# Editing a nanobody against the VELC Velvet domain

The target is the Velvet domain of the sexual development regulator VELC from Pyricularia oryzae.

Target sequence: FSTSEYHLHVRQQPVAARSCGFGERDRRVIDPPPIVQMTIDDPSATPDQMQQRLRHPFSVVHCSIYNETGEEDNSAMPEDYRQQRRLMGTLVASPFVGKDENGEDGCFFCFPDLSCRTPGSFRLKFSLVVINPADMRQGLRTPIAATAMSDVLVVYNAKDFPGMQASTPLTRKLKEQGCLISIK

Starting nanobody, numbered sequentially along the chain: EVQLVESGGGLVQAGGSLRLFCAASGFTVSSYPMSWLRQAPGKRREWVALIMPNGGAFYADSVKDRFTISRDNAKNTVSLQMNSLKPEDTAIYFCARNVFDEETEELVADPYWGQGTQVTVSS

Here is the predicted structure of the unmutated complex.
């Protein structure tokens, strides 16, 4: 199960969010929305073979939240909160294959609706899973193929939140190609 | 809270068809990989089918070309169409959300939150 050929890169770093507490879904998403790119190091692949691999329908990226140093999972809330998770939203992204803001082809995983319940400084960890259709004997246990860790994300109380930023060129470029990500 | 409720099981003759349904609440089925599993009496639990958030589907060799997993996002349900049923398909069928286990660093069909639905195929 060699996975050293896959790599993840955080192409759009999460920077800030306003904490959402224990309310329902809200508009207090992490800004900018994180965007992660998968690359494959396969020097033997032809360009056509590489295109097929990048469009692999059986890859996903999972997002989890870590402490500021990136050493400890911070997904759990205090026990009084009945197994509620600190990071909310769609934690698993599907690939979108398209061009980046420089016109370069890429395989991107976008997280447009993540939010965080509590203030603090955190990092997001992204874990790539690639399901191999030829080996169905793995059942439902599929190891990580690659990981990436974001820069520090600061989650503010409402009064300290510096405000949302305009959408980046990368976000705009992916949206115009049909990626399910919002423009601000 | 997350809940999964399986239905649609029953008794069917060999060669027949049956459609199972999994109703989900507390999360959106299209946001996670979703699986069907089964467990026959005296046997270990085995994976049957998986549907990815982007719609890609996987099947165990024993059911490939006979079973179809699908998803209805409007009803927040996952279903399993089972055709050409055989007596060896007899089992309790379970729906599961696949989640990332941060401790083992694996994607797993865990936990099971439904009681399952019995499928019995007579010869």

None of these binders was made or assayed, so every structure and binding effect is a prediction.

## 1. F100→L

Does the binder need the ring of CDR3 residue F100, which lies against target H62, S127 and I144? With leucine there, predicted binding is essentially unchanged, and the starting nanobody remains the working design. L100 keeps H62 and I144 but loses S127, suggesting that a smaller hydrophobic group can do much the same job.

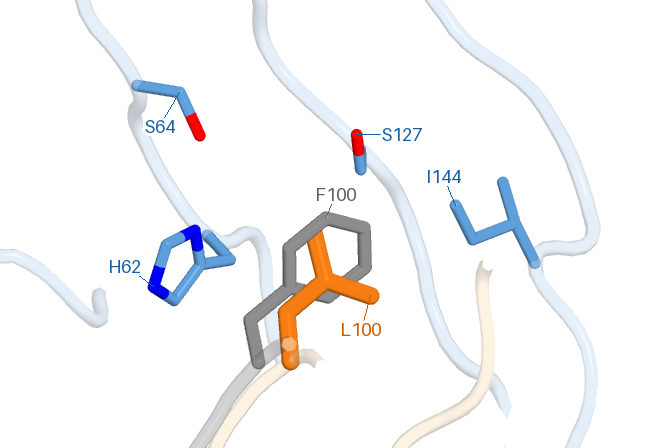
F100→L beside target H62, S127 and I144, with the old side chain gray, the new one orange and target residues blue. Here and below, any dashes link polar atoms that lie close in one sampled model; the text goes by what most predictions agree on, which may be fewer bonds.

## 2. F100→Y

What if F100→Y adds a hydroxyl to the ring that meets target H62, S127 and I144? This variant is a poorer predicted binder and is set aside. It cannot be placed reliably on the target. Possibly the site has trouble accommodating the extra polar group.

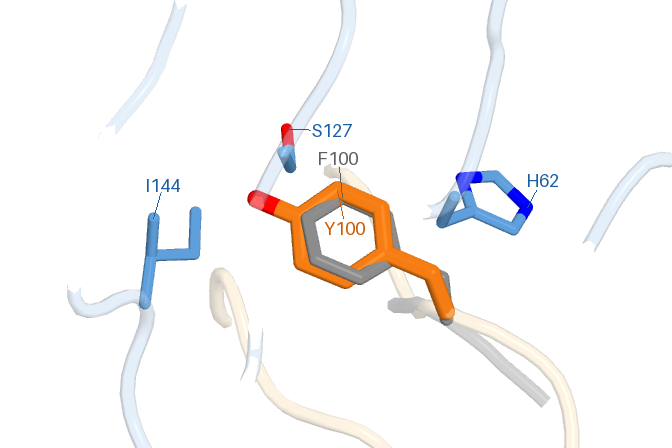
The site of F100→Y, with target H62, S127 and I144.

## 3. F58→L

Binder F58, in CDR2, touches the target's own F58, I131 and P133. How does leucine compare? The modelled interface improves greatly, and F58→L enters the working design. L58 has the same partners, so the contacts alone do not explain the gain. A smaller, more flexible side chain may fit this hydrophobic patch more comfortably.

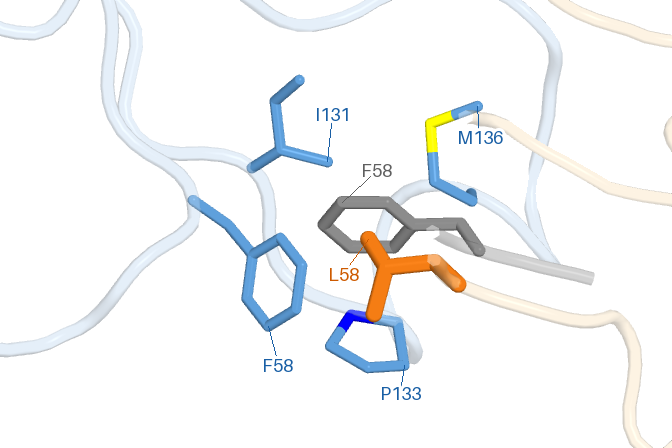
Binder F58→L among target F58, I131, P133 and M136.

## 4. M52→W, N54→F and L107→S

In CDR2, M52 contacts target F58, S59 and I131, while N54 grazes target P57, S94 and P95. In CDR3, L107 rests on target V129 and I131 and shares a backbone hydrogen bond with T142. What follows from two aromatic rings in CDR2 and a serine at 107?

Predicted binding is far weaker, no dependable pose emerges, and the edits are dropped. Crowding in CDR2 or lost hydrophobic contact at 107 could be responsible.

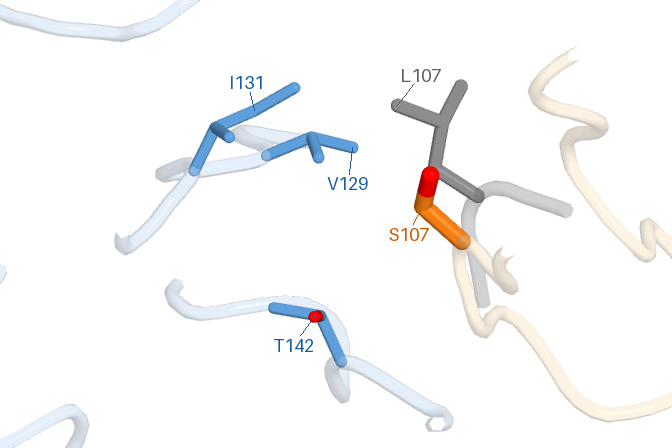
The site of L107→S, with target V129, I131 and T142.

## 5. L107→N

Can polar asparagine replace binder L107 against target V129 and I131? The edit is expected to reduce affinity sharply, so leucine stays. N107 reaches target V129, T142, P143 and I144 and hydrogen-bonds to the T142 backbone, but loses I131. An amide gives up favorable interactions with water when buried, a cost this largely hydrophobic surface probably cannot repay.

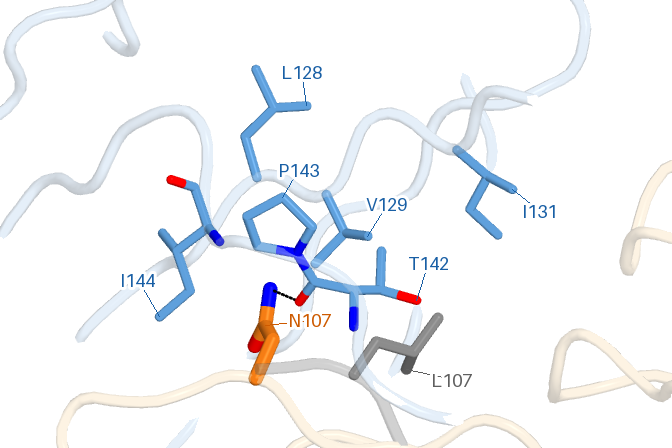
L107→N near target V129, I131, T142, P143 and I144.

## 6. M52→I and G56→S

Binder M52 meets target F58, S59 and I131, and nearby G56 only brushes target F58. What do isoleucine and serine change? The modelled interface is about as good as before, and neither edit is kept. I52 turns to target V60 while S56 settles against target F58, apparently trading old contacts for others of similar worth.

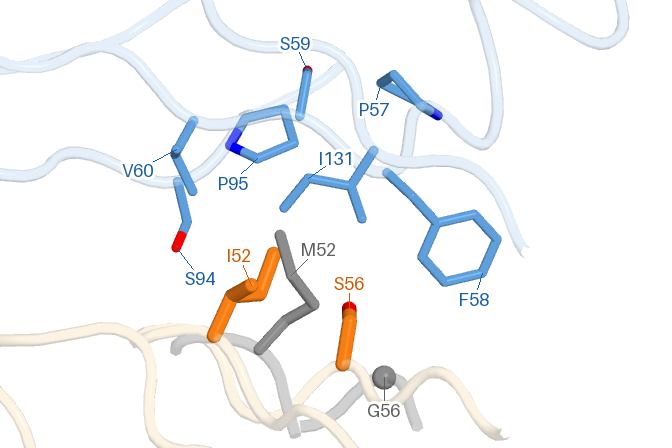
M52→I and G56→S near target F58, S59, V60 and I131.

## 7. M52→N and T104→W

What happens when binder M52, against target F58, S59 and I131, becomes asparagine, and CDR3 residue T104, just within reach of target R141, becomes tryptophan? The result is a much poorer predicted binder with no reliable placement, and it is discarded. Polarity at 52 or bulk at 104 might be the cause, but the two cannot be separated here.

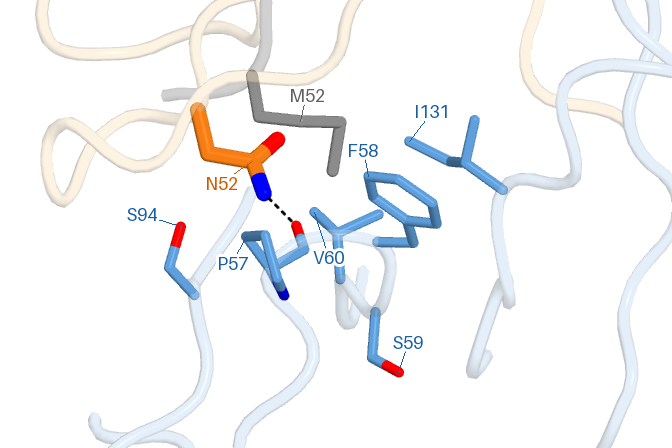
The site of M52→N, with target F58, S59, V60 and I131.

## 8. M52→I, G56→S and A109→V

CDR3 residue A109 shares a backbone hydrogen bond with target L140. How does valine there combine with M52→I and G56→S, at the CDR2 positions bordering target F58? Predicted binding holds level, and the working design stands. I52 and S56 again meet target V60 and F58, and V109 leans on target L140. Losses elsewhere, including binder P53's contact with target V60, may offset these gains.

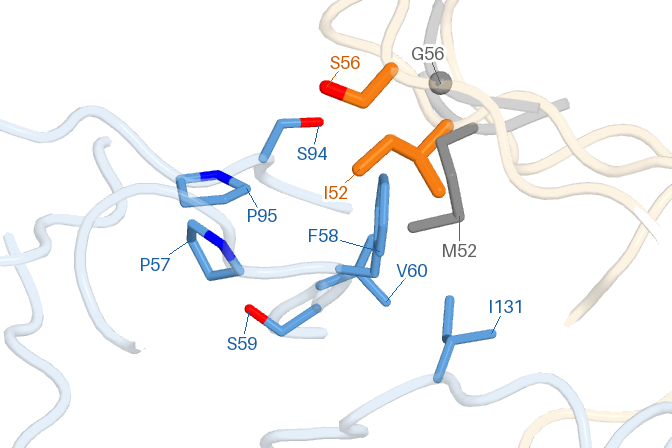
M52→I and G56→S with target P57, F58, V60 and S94.

## 9. E106→Y and L107→H

Binder E106 lies along target R141, T142 and P143 and forms a salt bridge with R141, while its neighbor L107 engages target V129, I131 and the T142 backbone. Can tyrosine and histidine take their places?

The modelled interface deteriorates, and both edits are dropped. Y106 moves onto target V60, V129, I131 and T142, leaving H107 without a stable partner. The tyrosine seems to take over the leucine's site without making up for the lost salt bridge and backbone bond.

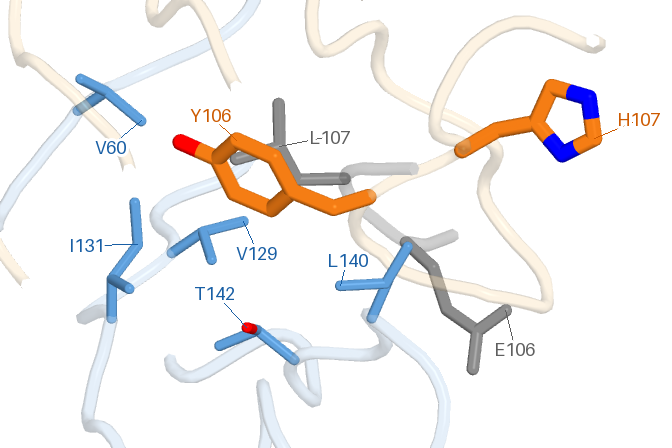
E106→Y and L107→H near target V60, V129, I131 and T142, with the old binder overlaid on the new pose.

## 10. S31→L and N54→M

CDR1 residue S31 skims target T90 and V92, as binder N54 does target P57, S94 and P95. Do longer hydrophobic side chains matter here? Expected affinity scarcely moves, so neither is adopted. L31 contacts T90 and M54 contacts P57 and S94, but added nonpolar surface may earn little beside these partly polar partners.

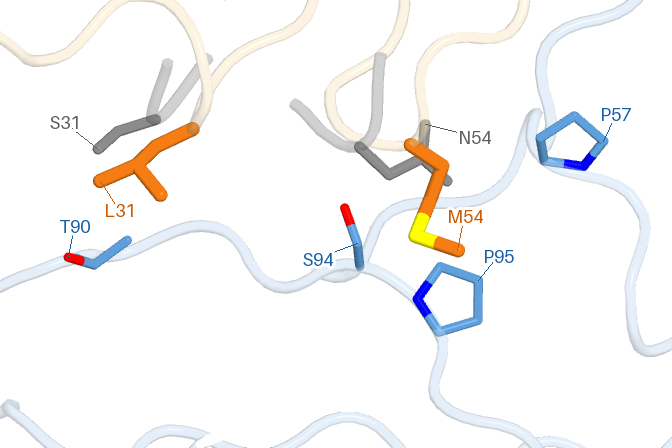
N54→M and S31→L with target P57, T90, S94 and P95.

## 11. S31→R, M52→I and P53→L

Binder S31 lightly touches target T90 and V92, M52 meets target F58, S59 and I131, and CDR2 residue P53 sits on target V60. How do arginine, isoleucine and leucine fare together? Predicted binding is stronger, and all three join the working design.

R31 hydrogen-bonds to target T90 and forms a salt bridge with D113. I52 takes over target V60, L53 reaches target V92, and binder N54 gains hydrogen bonds with target S94 and P95. Both the charge pair and the resettled CDR2 may contribute.

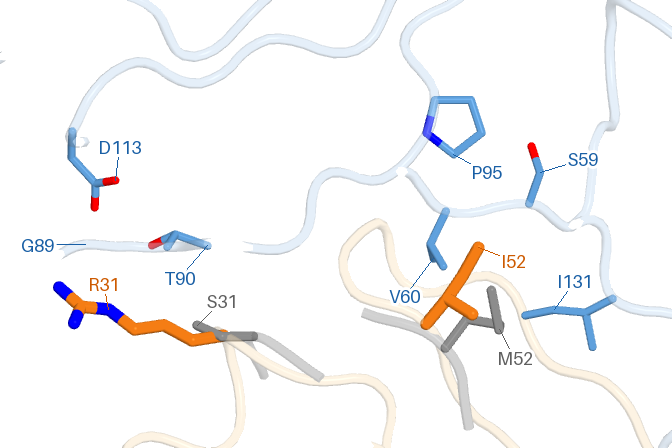
M52→I and S31→R near target V60, T90 and D113.

## 12. L58→F

Binder L58 now contacts target F58 and I131. With CDR2 altered, what does restoring phenylalanine do? It gives a poorer predicted binder, so leucine is retained. The ring keeps target F58 but loses I131, as does binder L107. This supports the idea that leucine fits the patch more easily.

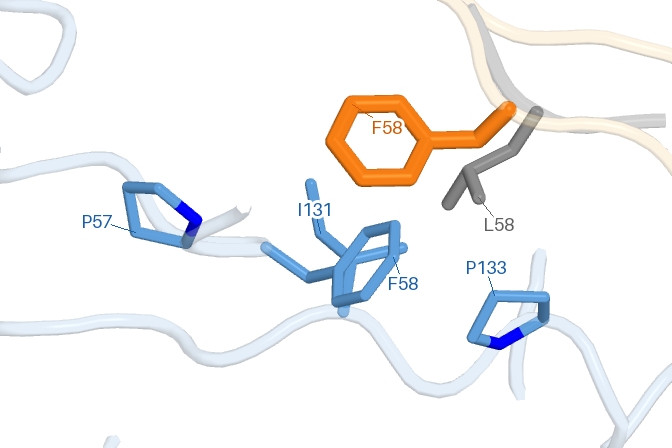
Binder L58→F beside target P57, F58, I131 and P133.

## 13. E102→K

CDR3 residue E102 touches target H62, hydrogen-bonds to S64 and sits near the similarly charged D73. What does reversing its charge do? Predicted binding stays about the same, and glutamate remains. K102 forms a salt bridge with target D73 but approaches positive R85, probably exchanging one repulsion for another.

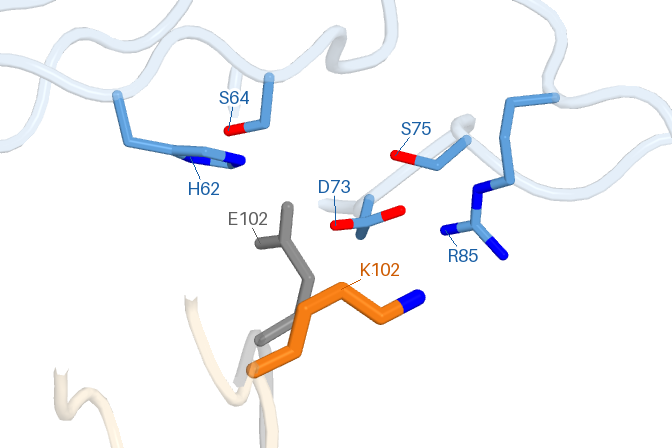
E102→K among target H62, S64, D73 and R85.

## 14. A57→W, E106→F and V108→W

CDR2 residue A57 grazes target F58. In CDR3, E106 pairs with target R141, which binder V108 also touches. How does the interface respond to aromatic rings at all three positions?

The modelled interface deteriorates badly, and the variant is discarded. The binder shifts, bringing F106 to target V129 and T142 and W108 to target I131, M136 and L140, while W57 stays peripheral. The salt bridges to target R141 and D113 disappear. The added bulk may force a pose that sacrifices these pairings.

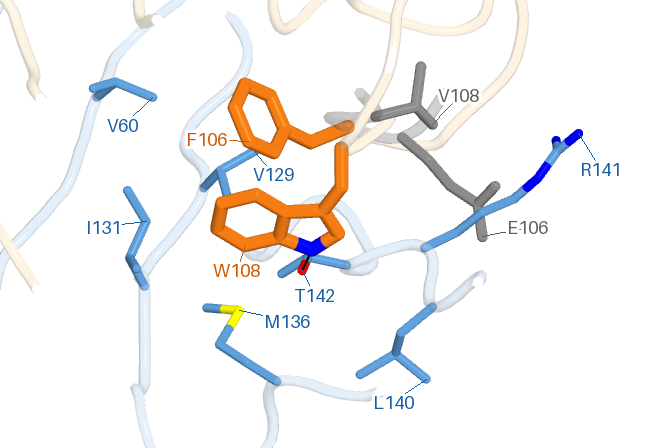
E106→F and V108→W with target V129, I131, M136, L140, R141 and T142.

## 15. A57→V

Does a modest enlargement of binder A57 alter its faint contact with target F58? No real change in affinity is expected, and alanine stays. V57 hardly reaches that residue either, which suggests that this position is poorly placed to engage the target.

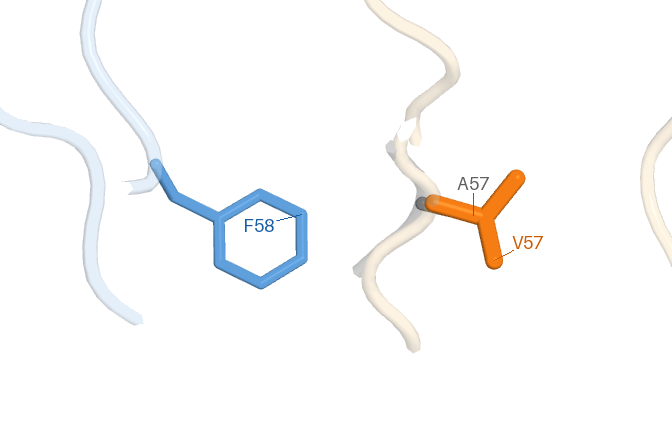
A57→V beside target F58.

## 16. N98→V and A109→V

In CDR3, N98 only brushes target L140, while A109 now rests against it. What if both become valine? The pair is expected to enhance affinity slightly and is carried into the working design. Both valines contact L140, although binder framework residues L37 and W47 lose touch with it. That exchange may explain why the gain is small.

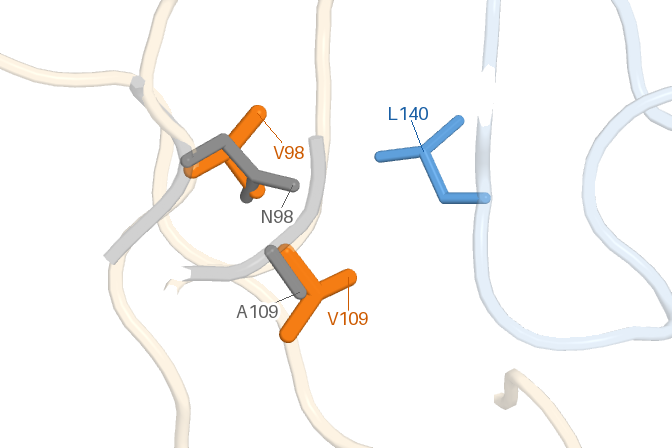
A109→V and N98→V around target L140.

## 17. R31→S

Binder R31 hydrogen-bonds to target T90 and pairs with D113. What difference does returning it to serine make? Predicted binding is slightly weaker, so arginine stays. S31 loses both interactions and merely skims target T90 and V92. This isolated edit points to a modest contribution from arginine's polar contacts.

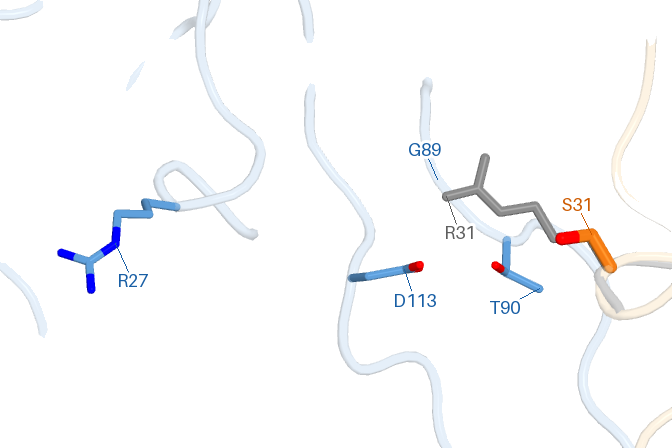
R31→S near target R27, T90 and D113.

## 18. R31→H and F100→Y

What if histidine replaces binder R31 at target T90 and D113, while tyrosine replaces binder F100 against target H62, S127, V129 and I144? This variant is a far poorer predicted binder and is not kept.

H31 preserves the hydrogen bond to T90 but loses the salt bridge. Y100 gains a hydrogen bond to S127 but loses V129. Tyrosine alone was also unfavorable, so its hydroxyl may cost more than that bond returns, though each edit's share is unknown.

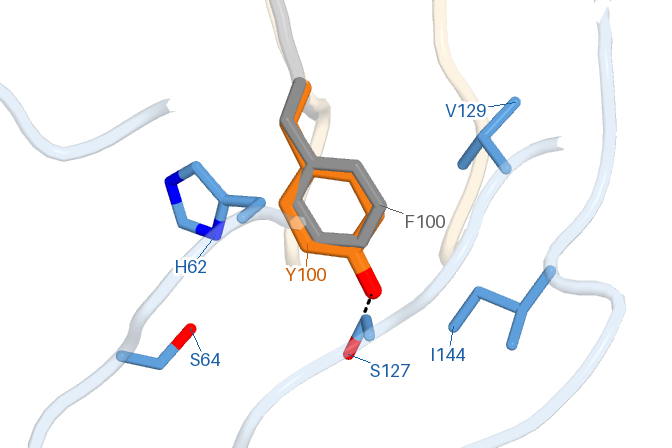
F100→Y with target H62, S127, V129 and I144.

## What the predictions favor

The best design overall is variant 16, a far better predicted binder than the start. It carries S31→R, M52→I, P53→L, F58→L, N98→V and A109→V.

Final sequence: EVQLVESGGGLVQAGGSLRLFCAASGFTVSRYPMSWLRQAPGKRREWVALIILNGGALYADSVKDRFTISRDNAKNTVSLQMNSLKPEDTAIYFCARVVFDEETEELVVDPYWGQGTQVTVSS

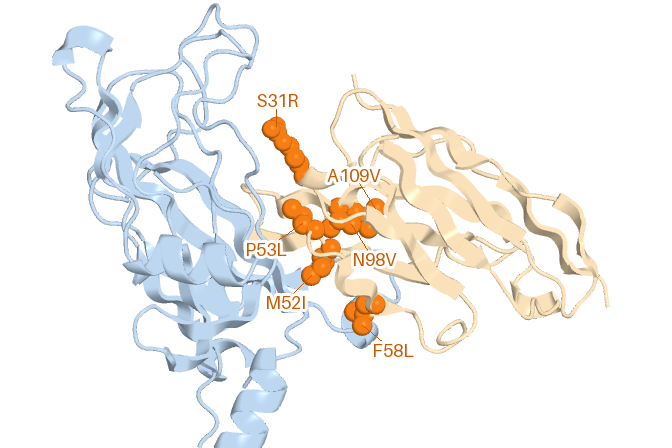
The final complex, with the target pale blue, the binder pale orange and side chains that differ from the start as orange spheres.

The predictions chiefly favor well-fitted hydrophobic side chains. The clearest cases are leucine at binder 58, against target F58 and I131, and leucine at 107, against target V60, V129 and I131. Position 100 accepts phenylalanine or leucine. Binder I52 and L53 cover target V60 and V92, and V98 and V109 meet target L140, though these helped only in combined edits.

Around this core, the favored design pairs binder R31 with target D113, E105 with target K125 and E106 with target R141, and preserves the backbone bond from 107 to target T142. Of these salt bridges, only the first was probed by a lone edit. Valine at 57 and charge reversal at 102 offer little.

The predictions argue against phenylalanine at 58, tyrosine at 100 and polar residues at 107. They also disfavor adding several aromatic side chains at once, even when new contacts form.